Interviewer: The target is a translation elongation factor EFTu-like domain-containing protein from Bacteroidota.

Target sequence: MGKAFGTDSQSTAVTAKYTIKDTFKITGRGLVLAGHIDEGIIYIGDFIEFNALDKRRKRKITGIEGIRKANPNKTNTGLLIKCEDENEIDELRTWRPDNEVGLIFKE

Starting minibinder: NDERLFERVARRFEAGAAVDFPLDLGEGYSMDVRAFTPEEALDILLLAERWMRREGVRPSAQFRRALAVARRLAQ

Modelled complex:
Amino acid sequence: MGKAFGTDSQSTAVTAKYTIKDTFKITGRGLVLAGHIDEGIIYIGDFIEFNALDKRRKRKITGIEGIRKANPNKTNTGLLIKCEDENEIDELRTWRPDNEVGLIFKE
Amino acid sequence: NDERLFERVARRFEAGAAVDFPLDLGEGYSMDVRAFTPEEALDILLLAERWMRREGVRPSAQFRRALAVARRLAQ
């Protein structure tokens, strides 16, 4: 019997960290956060929590795009997020991330 | 063959179907282009181009062709 009681804390704990370098709109899909994964693994359906334009935001990740190289030590990942509306998309397009680290949660 | 690939992409967009294909960016970098419309595909390629400029990656011939095709299809 080595089973810990209760569920693990993954559903309430940070499961990955993502550095946001840029934002970009993709017509018909919404806003992409561009950057790289610092640690952990990100899945579609996860949430990213970050500060942007003096607001703490938590948004669902609805798509992941990757740029790959033969050497897997270098990747660039885009996270498509679900914004609240078009006004948020337009707002975040004017945001210049400055090493903002997004925290990833399963829910 | 790039020409056949991009002709197929154009036909899928004309039919209202999504595309999903690998694209060589250059210097050993690649990505999968997944899009439902030419406008979406163009924005994806412009994002990739911005990243390439930042990282100093010289675009491949295939990437330049894909971008030109996307611009034409998106008007």

All structures and changes in binding discussed here are predictions, not measurements.

What happens with L25V and G28D in the binder?

Designer: They give a predicted loss. Binder Leu25 rests against target Ile67, while binder Gly28, in a loop, grazes target Arg68, Lys69 and Ala70. Valine has less reach and aspartate may crowd the loop, but the variant cannot be placed reliably on the target, so its contacts are unknown.

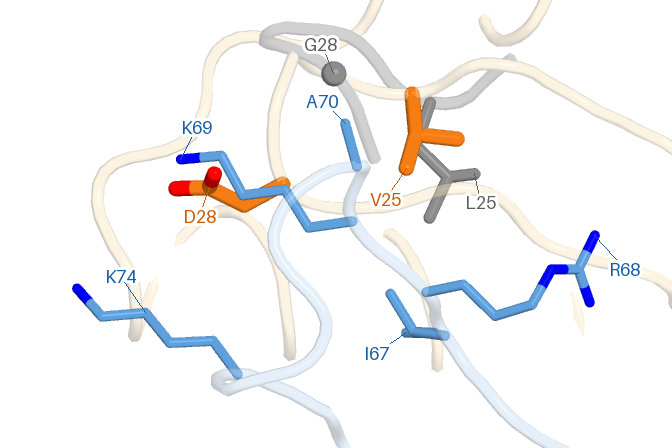
G28D and L25V overlaid on the earlier pose near target Ile67 to Ala70, with old side chains gray, new ones orange and target residues blue. The close-ups each come from a single predicted structure, whose polar contacts are dashed; only those that persist from model to model count as bonds in the text.

Interviewer: How about M31I with E39Y?

Designer: The result is a predicted loss. Met31, on the binder's second strand, contacts target Ile67, and Glu39, on its second helix, meets target Thr27. No dependable binding arrangement emerges afterward. Isoleucine's branch near the backbone or tyrosine's bulky ring could be a poor fit.

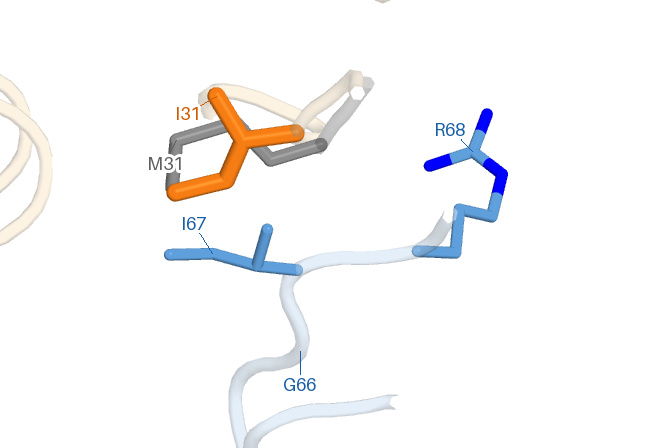
M31I beside target Gly66, Ile67 and Arg68.

Interviewer: What do Y29E and L46I do?

Designer: They bring a predicted loss. Binder Tyr29 lies against target Ile67 and Lys69, and binder Leu46 against target Phe24. The new contacts are uncertain. Glutamate might attract the lysine, but it lacks the broad ring that probably helps cover the isoleucine.

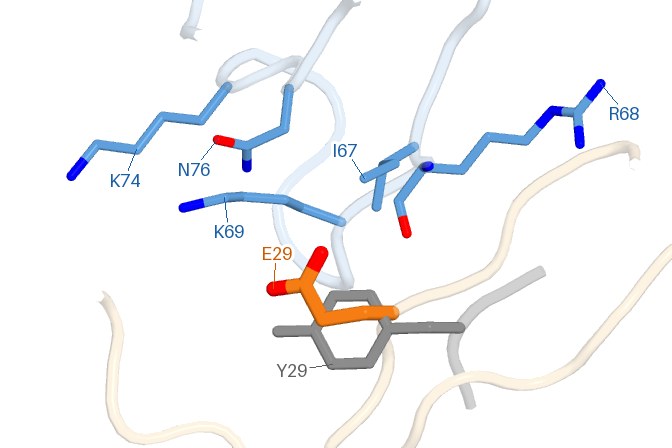
Y29E near target Ile67, Arg68 and Lys69.

Interviewer: And E27D, D32Y, E40D and L47A together?

Designer: This design shows a predicted loss. Binder Asp32 and Glu40 form salt bridges with target Arg68 and Arg29 respectively, binder Leu47 covers target Phe24 and Val32, and binder Glu27 only brushes target Lys69. Removing one charge, shortening another's reach and trimming the leucine could each hurt, though no reliable complex shows which does.

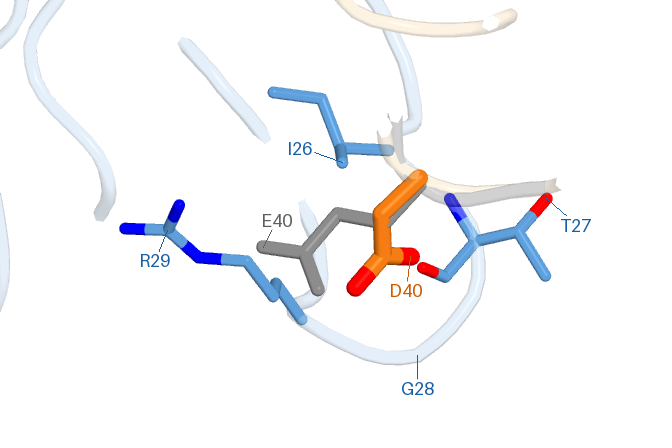
E40D overlaid on the earlier pose near target Ile26, Thr27 and Arg29.

Interviewer: What comes of G28L with E40Y?

Designer: A loss is predicted, with the binder's position unresolved. Binder Glu40 touches target Ile26 as well as pairing with target Arg29, and neutral tyrosine cannot keep that salt bridge. Leucine may also be too large for the glycine's place in the loop.

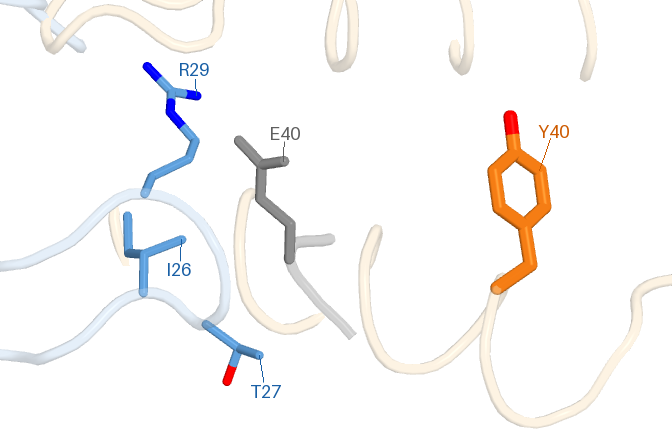
E40Y overlaid on the earlier pose beside target Ile26, Thr27 and Arg29.

Interviewer: How do D20S and M31Y fare?

Designer: They lead to a predicted loss. Binder Asp20 has no consistent target contact, so suspicion falls on binder Met31, where a rigid ring may fit against target Ile67 less easily than a flexible chain. The variant's placement is too uncertain to confirm that.

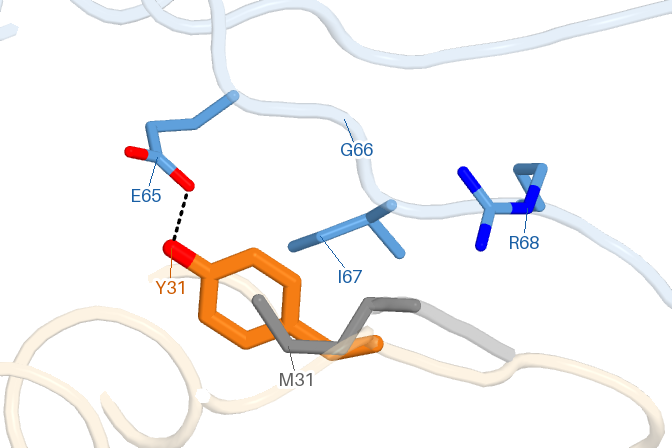
M31Y near target Glu65, Gly66, Ile67 and Arg68.

Interviewer: What about Y29H, D43I, L46N and L47F?

Designer: That combination is a predicted loss. Binder Asp43 hydrogen-bonds to both the backbone and side chain of target Thr27, which isoleucine's side chain cannot do. The other substitutions shrink the ring beside target Ile67 and replace both leucines over target Phe24. With no trustworthy new contacts, the causes stay entangled.

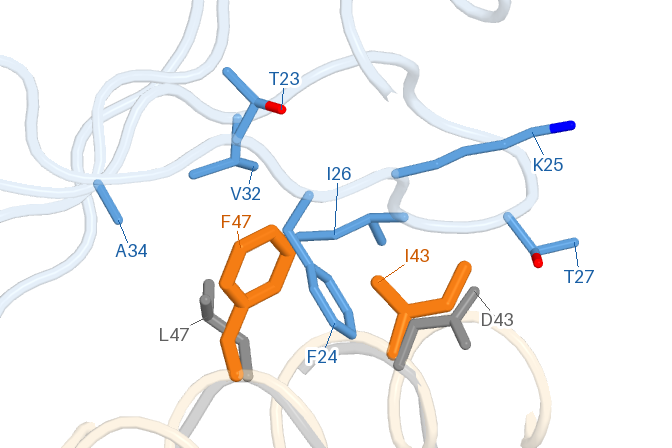
L47F and D43I overlaid on the earlier pose near target Phe24, Ile26, Thr27 and Val32.

Interviewer: Suppose the substitutions are L25M, D32F, D43P and R54Q?

Designer: The prediction is a loss, without a settled complex. They alter a contact with target Ile67 and remove the charged partners of target Arg68 and Asp22, along with the side chain bonding to target Thr27. Proline may also distort the binder's second helix.

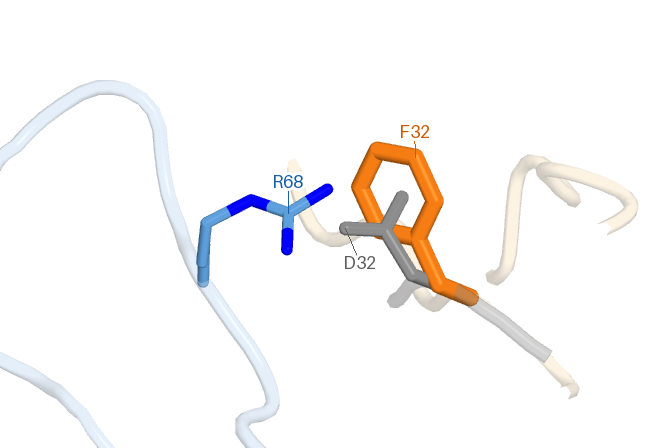
D32F overlaid on the earlier pose beside target Arg68.

Interviewer: And R34Q with D43Y?

Designer: These produce a predicted loss. Binder Arg34 hydrogen-bonds to target Arg29 through its own backbone, bonds to the backbone of target Ile64, and pairs with target Glu65. Glutamine gives up the charge, and tyrosine probably cannot reproduce binder Asp43's close bonds to target Thr27. Where either new side chain sits is unclear.

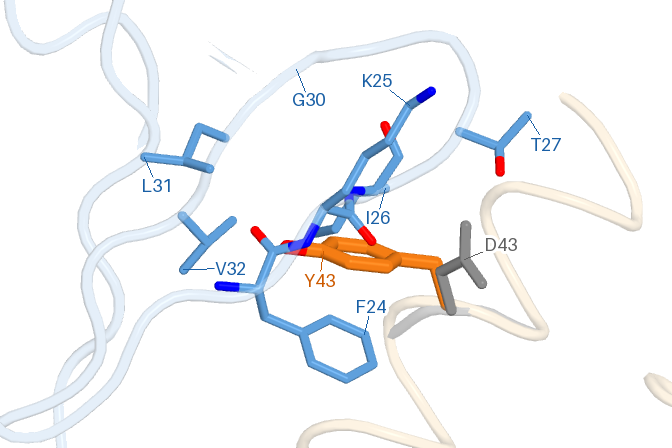
D43Y overlaid on the earlier pose near target Phe24, Ile26 and Thr27.

Interviewer: What happens with I44V and E55D?

Designer: They give a predicted gain, and this becomes the working design. Binder Val44 keeps isoleucine's contact with target Ile26. Binder Asp55 hydrogen-bonds to target Asn76, whereas the longer glutamate has no steady partner. Binder Trp51 also gains contacts with target Ala34, Thr77 and Gly78, although binder Arg34 loses its salt bridge to target Glu65. The shorter side chains may let the helix settle better, but neither can be credited alone.

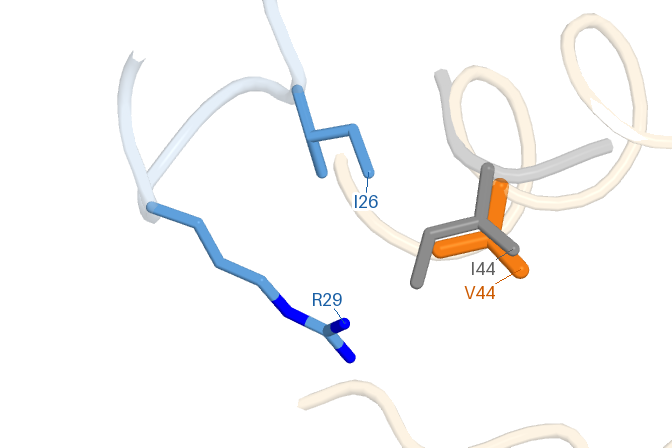
I44V beside target Ile26 and Arg29.

Interviewer: From there, what do G28A, E39L, E40A and L47E do?

Designer: They cause a large predicted loss. In the working design, binder Gly28 shares a backbone hydrogen bond with target Ala70, both binder glutamates touch target Thr27, and Glu40 pairs with target Arg29. The variant has no reliable placement. Losing that pair while swapping leucine for a charge beside target Phe24 is a plausible cause.

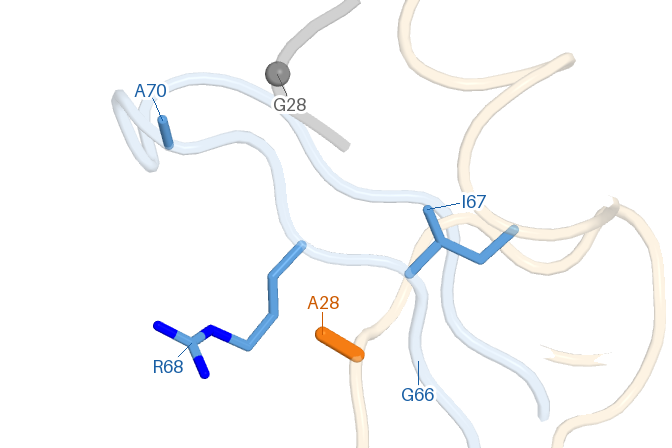
G28A overlaid on the earlier pose near target Ile67, Arg68 and Ala70.

Interviewer: How about L46K and D55N?

Designer: A large loss is predicted. Binder Leu46 only skims target Phe24, but lysine would bring a charge toward that hydrophobic ring. Asparagine could in principle keep binder Asp55's hydrogen bond to target Asn76, so the missing negative charge may matter. The new contacts are too uncertain to decide.

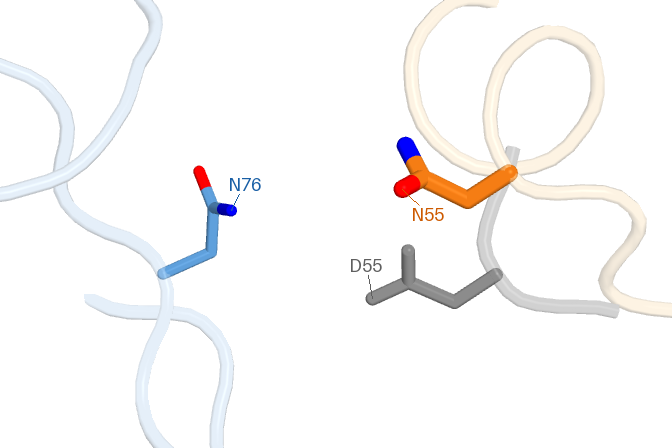
D55N beside target Asn76.

Interviewer: What about E49R with Q62R?

Designer: The outcome is a large predicted loss, with no clear binding arrangement. Neither binder Glu49 nor Gln62 steadily touches the target, so the contacts do not explain it.

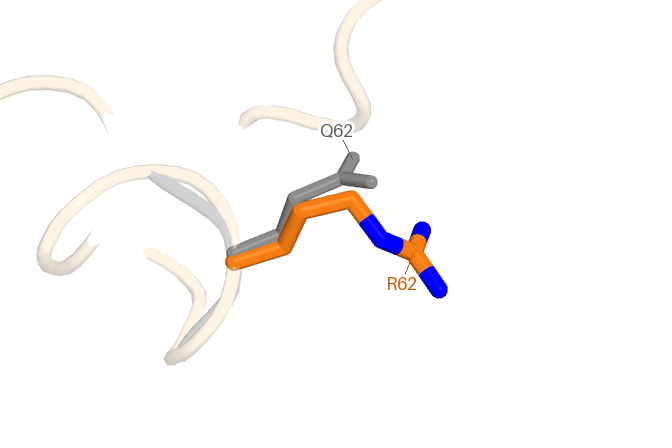
Q62R overlaid on the earlier pose, with no target residue close enough to draw.

Interviewer: What comes of D20S, M31Q, F36R and R58P?

Designer: Together they yield a predicted gain, and all four enter the working design. Binder Met31, by now only grazing target Gly66, becomes a glutamine that lies against target Ile67. Binder Arg36 hydrogen-bonds to the backbone of target Gly28, where phenylalanine has no lasting contact. Binder positions 20 and 58 have no steady target contact before or after. Glutamine's flexibility and arginine's long reach may both help, though neither substitution is isolated.

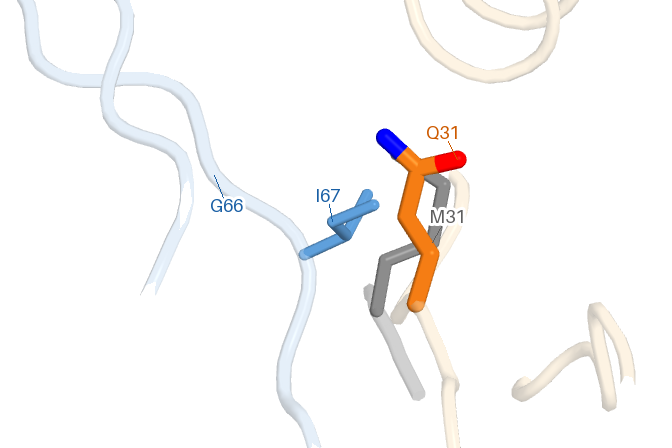
M31Q beside target Gly66 and Ile67.

Interviewer: How do L5M and R50M fare?

Designer: They bring a large predicted gain, and both are carried forward. Binder position 5 makes no steady target contact either way. Binder Arg50 contacts target Phe24 and forms a salt bridge with target Asp22, whereas Met50 merely brushes target Ala34.

Elsewhere, binder Tyr29, Glu40 and Asp55 pick up contacts with target Ala70, Thr27 and Lys74 respectively. Hydrogen bonds to target Ala70 and Lys69 disappear, as does binder Trp51's contact with target Gly78. A neutral side chain may be easier to bury beside this hydrophobic patch, but the contacts alone do not account for so large a change.

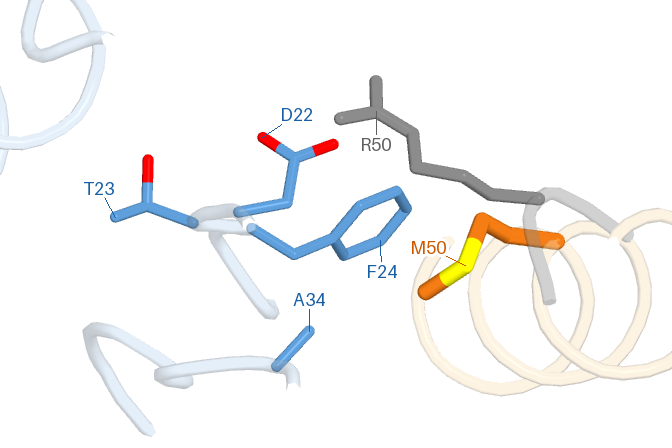
R50M near target Asp22, Phe24 and Ala34.

Interviewer: And E27F, E39I, E40S and A48K?

Designer: This design suffers a large predicted loss. It replaces both binder glutamates beside target Thr27, including the partner of target Arg29. Binder Glu27 and Ala48 lightly touch target Ala70 and Ile67 respectively, and lysine could crowd the latter. These remain inferences, since the variant cannot be positioned with confidence.

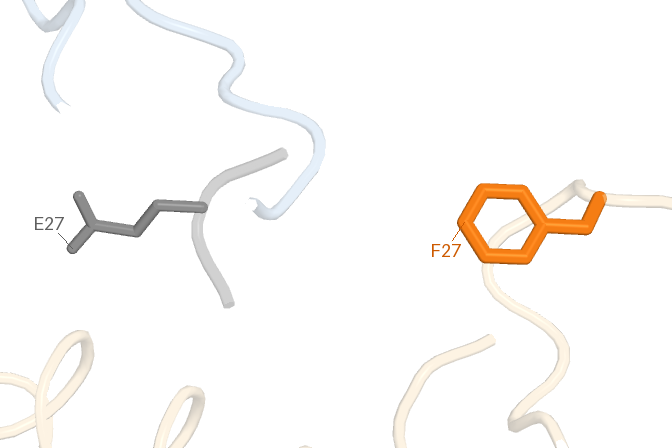
E27F overlaid on the earlier pose, with no target residue close enough to draw.

Interviewer: What do E27S and M52L do?

Designer: They give a predicted loss, so the working design stands. Binder position 27 skims target Ala70 with either residue. Binder Met52 sits against target Ile67, which Leu52 hardly reaches. That poorer packing may outweigh the hydrogen bond that binder Asp55 regains with target Asn76.

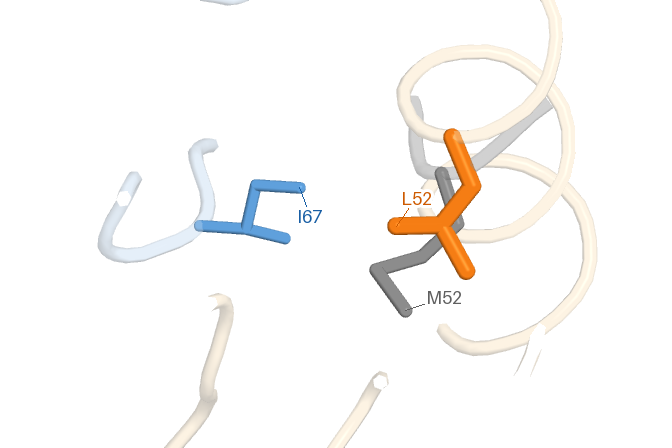
M52L beside target Ile67.

Interviewer: Which design is best overall?

Designer: The one carrying L5M, D20S, M31Q, F36R, I44V, R50M, E55D and R58P. It shows a large predicted gain over the start, with a confidently modelled interface.

Its sequence: NDERMFERVARRFEAGAAVSFPLDLGEGYSQDVRARTPEEALDVLLLAEMWMRRDGVPPSAQFRRALAVARRLAQ

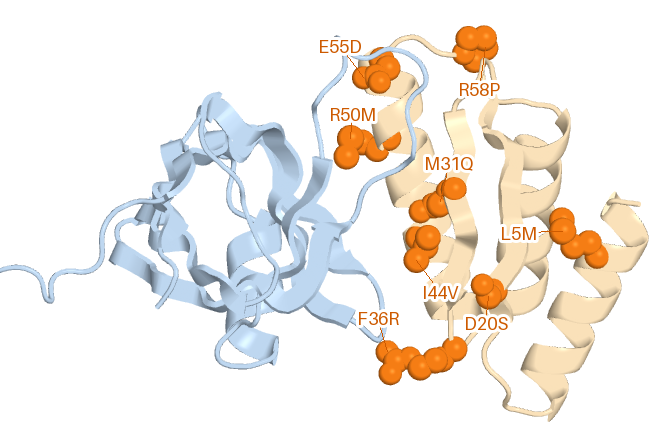
The whole final complex, with the target pale blue, the binder pale orange and side chains that differ from the start as orange spheres.

Interviewer: What does this target want from a binder?

Designer: The predictions favor covering two hydrophobic areas. Binder Leu25, Tyr29, Gln31, Trp51 and Met52 surround target Ile67, suggesting large rings at 29 and 51 and flexible chains at 31 and 52. Binder Val44, Leu46 and Leu47 supply aliphatic side chains for target Ile26, Phe24 and Val32.

Polar contacts frame these areas. Binder Ser30 pairs backbone to backbone with target Arg68, and binder Asp43 hydrogen-bonds to target Thr27. Binder Glu40, Arg54 and Asp55 form salt bridges with target Arg29, Asp22 and Lys69 respectively. Yet some salt bridges appear dispensable, since the best design has methionine in place of binder Arg50.

Predicted losses accompany replacing binder Gly28, Glu40 or Asp43, putting isoleucine or tyrosine at 31, and placing polar or charged side chains at 46 or 47. Those are the changes to avoid, with the caution that every design combines substitutions, so each single-position preference is an inference.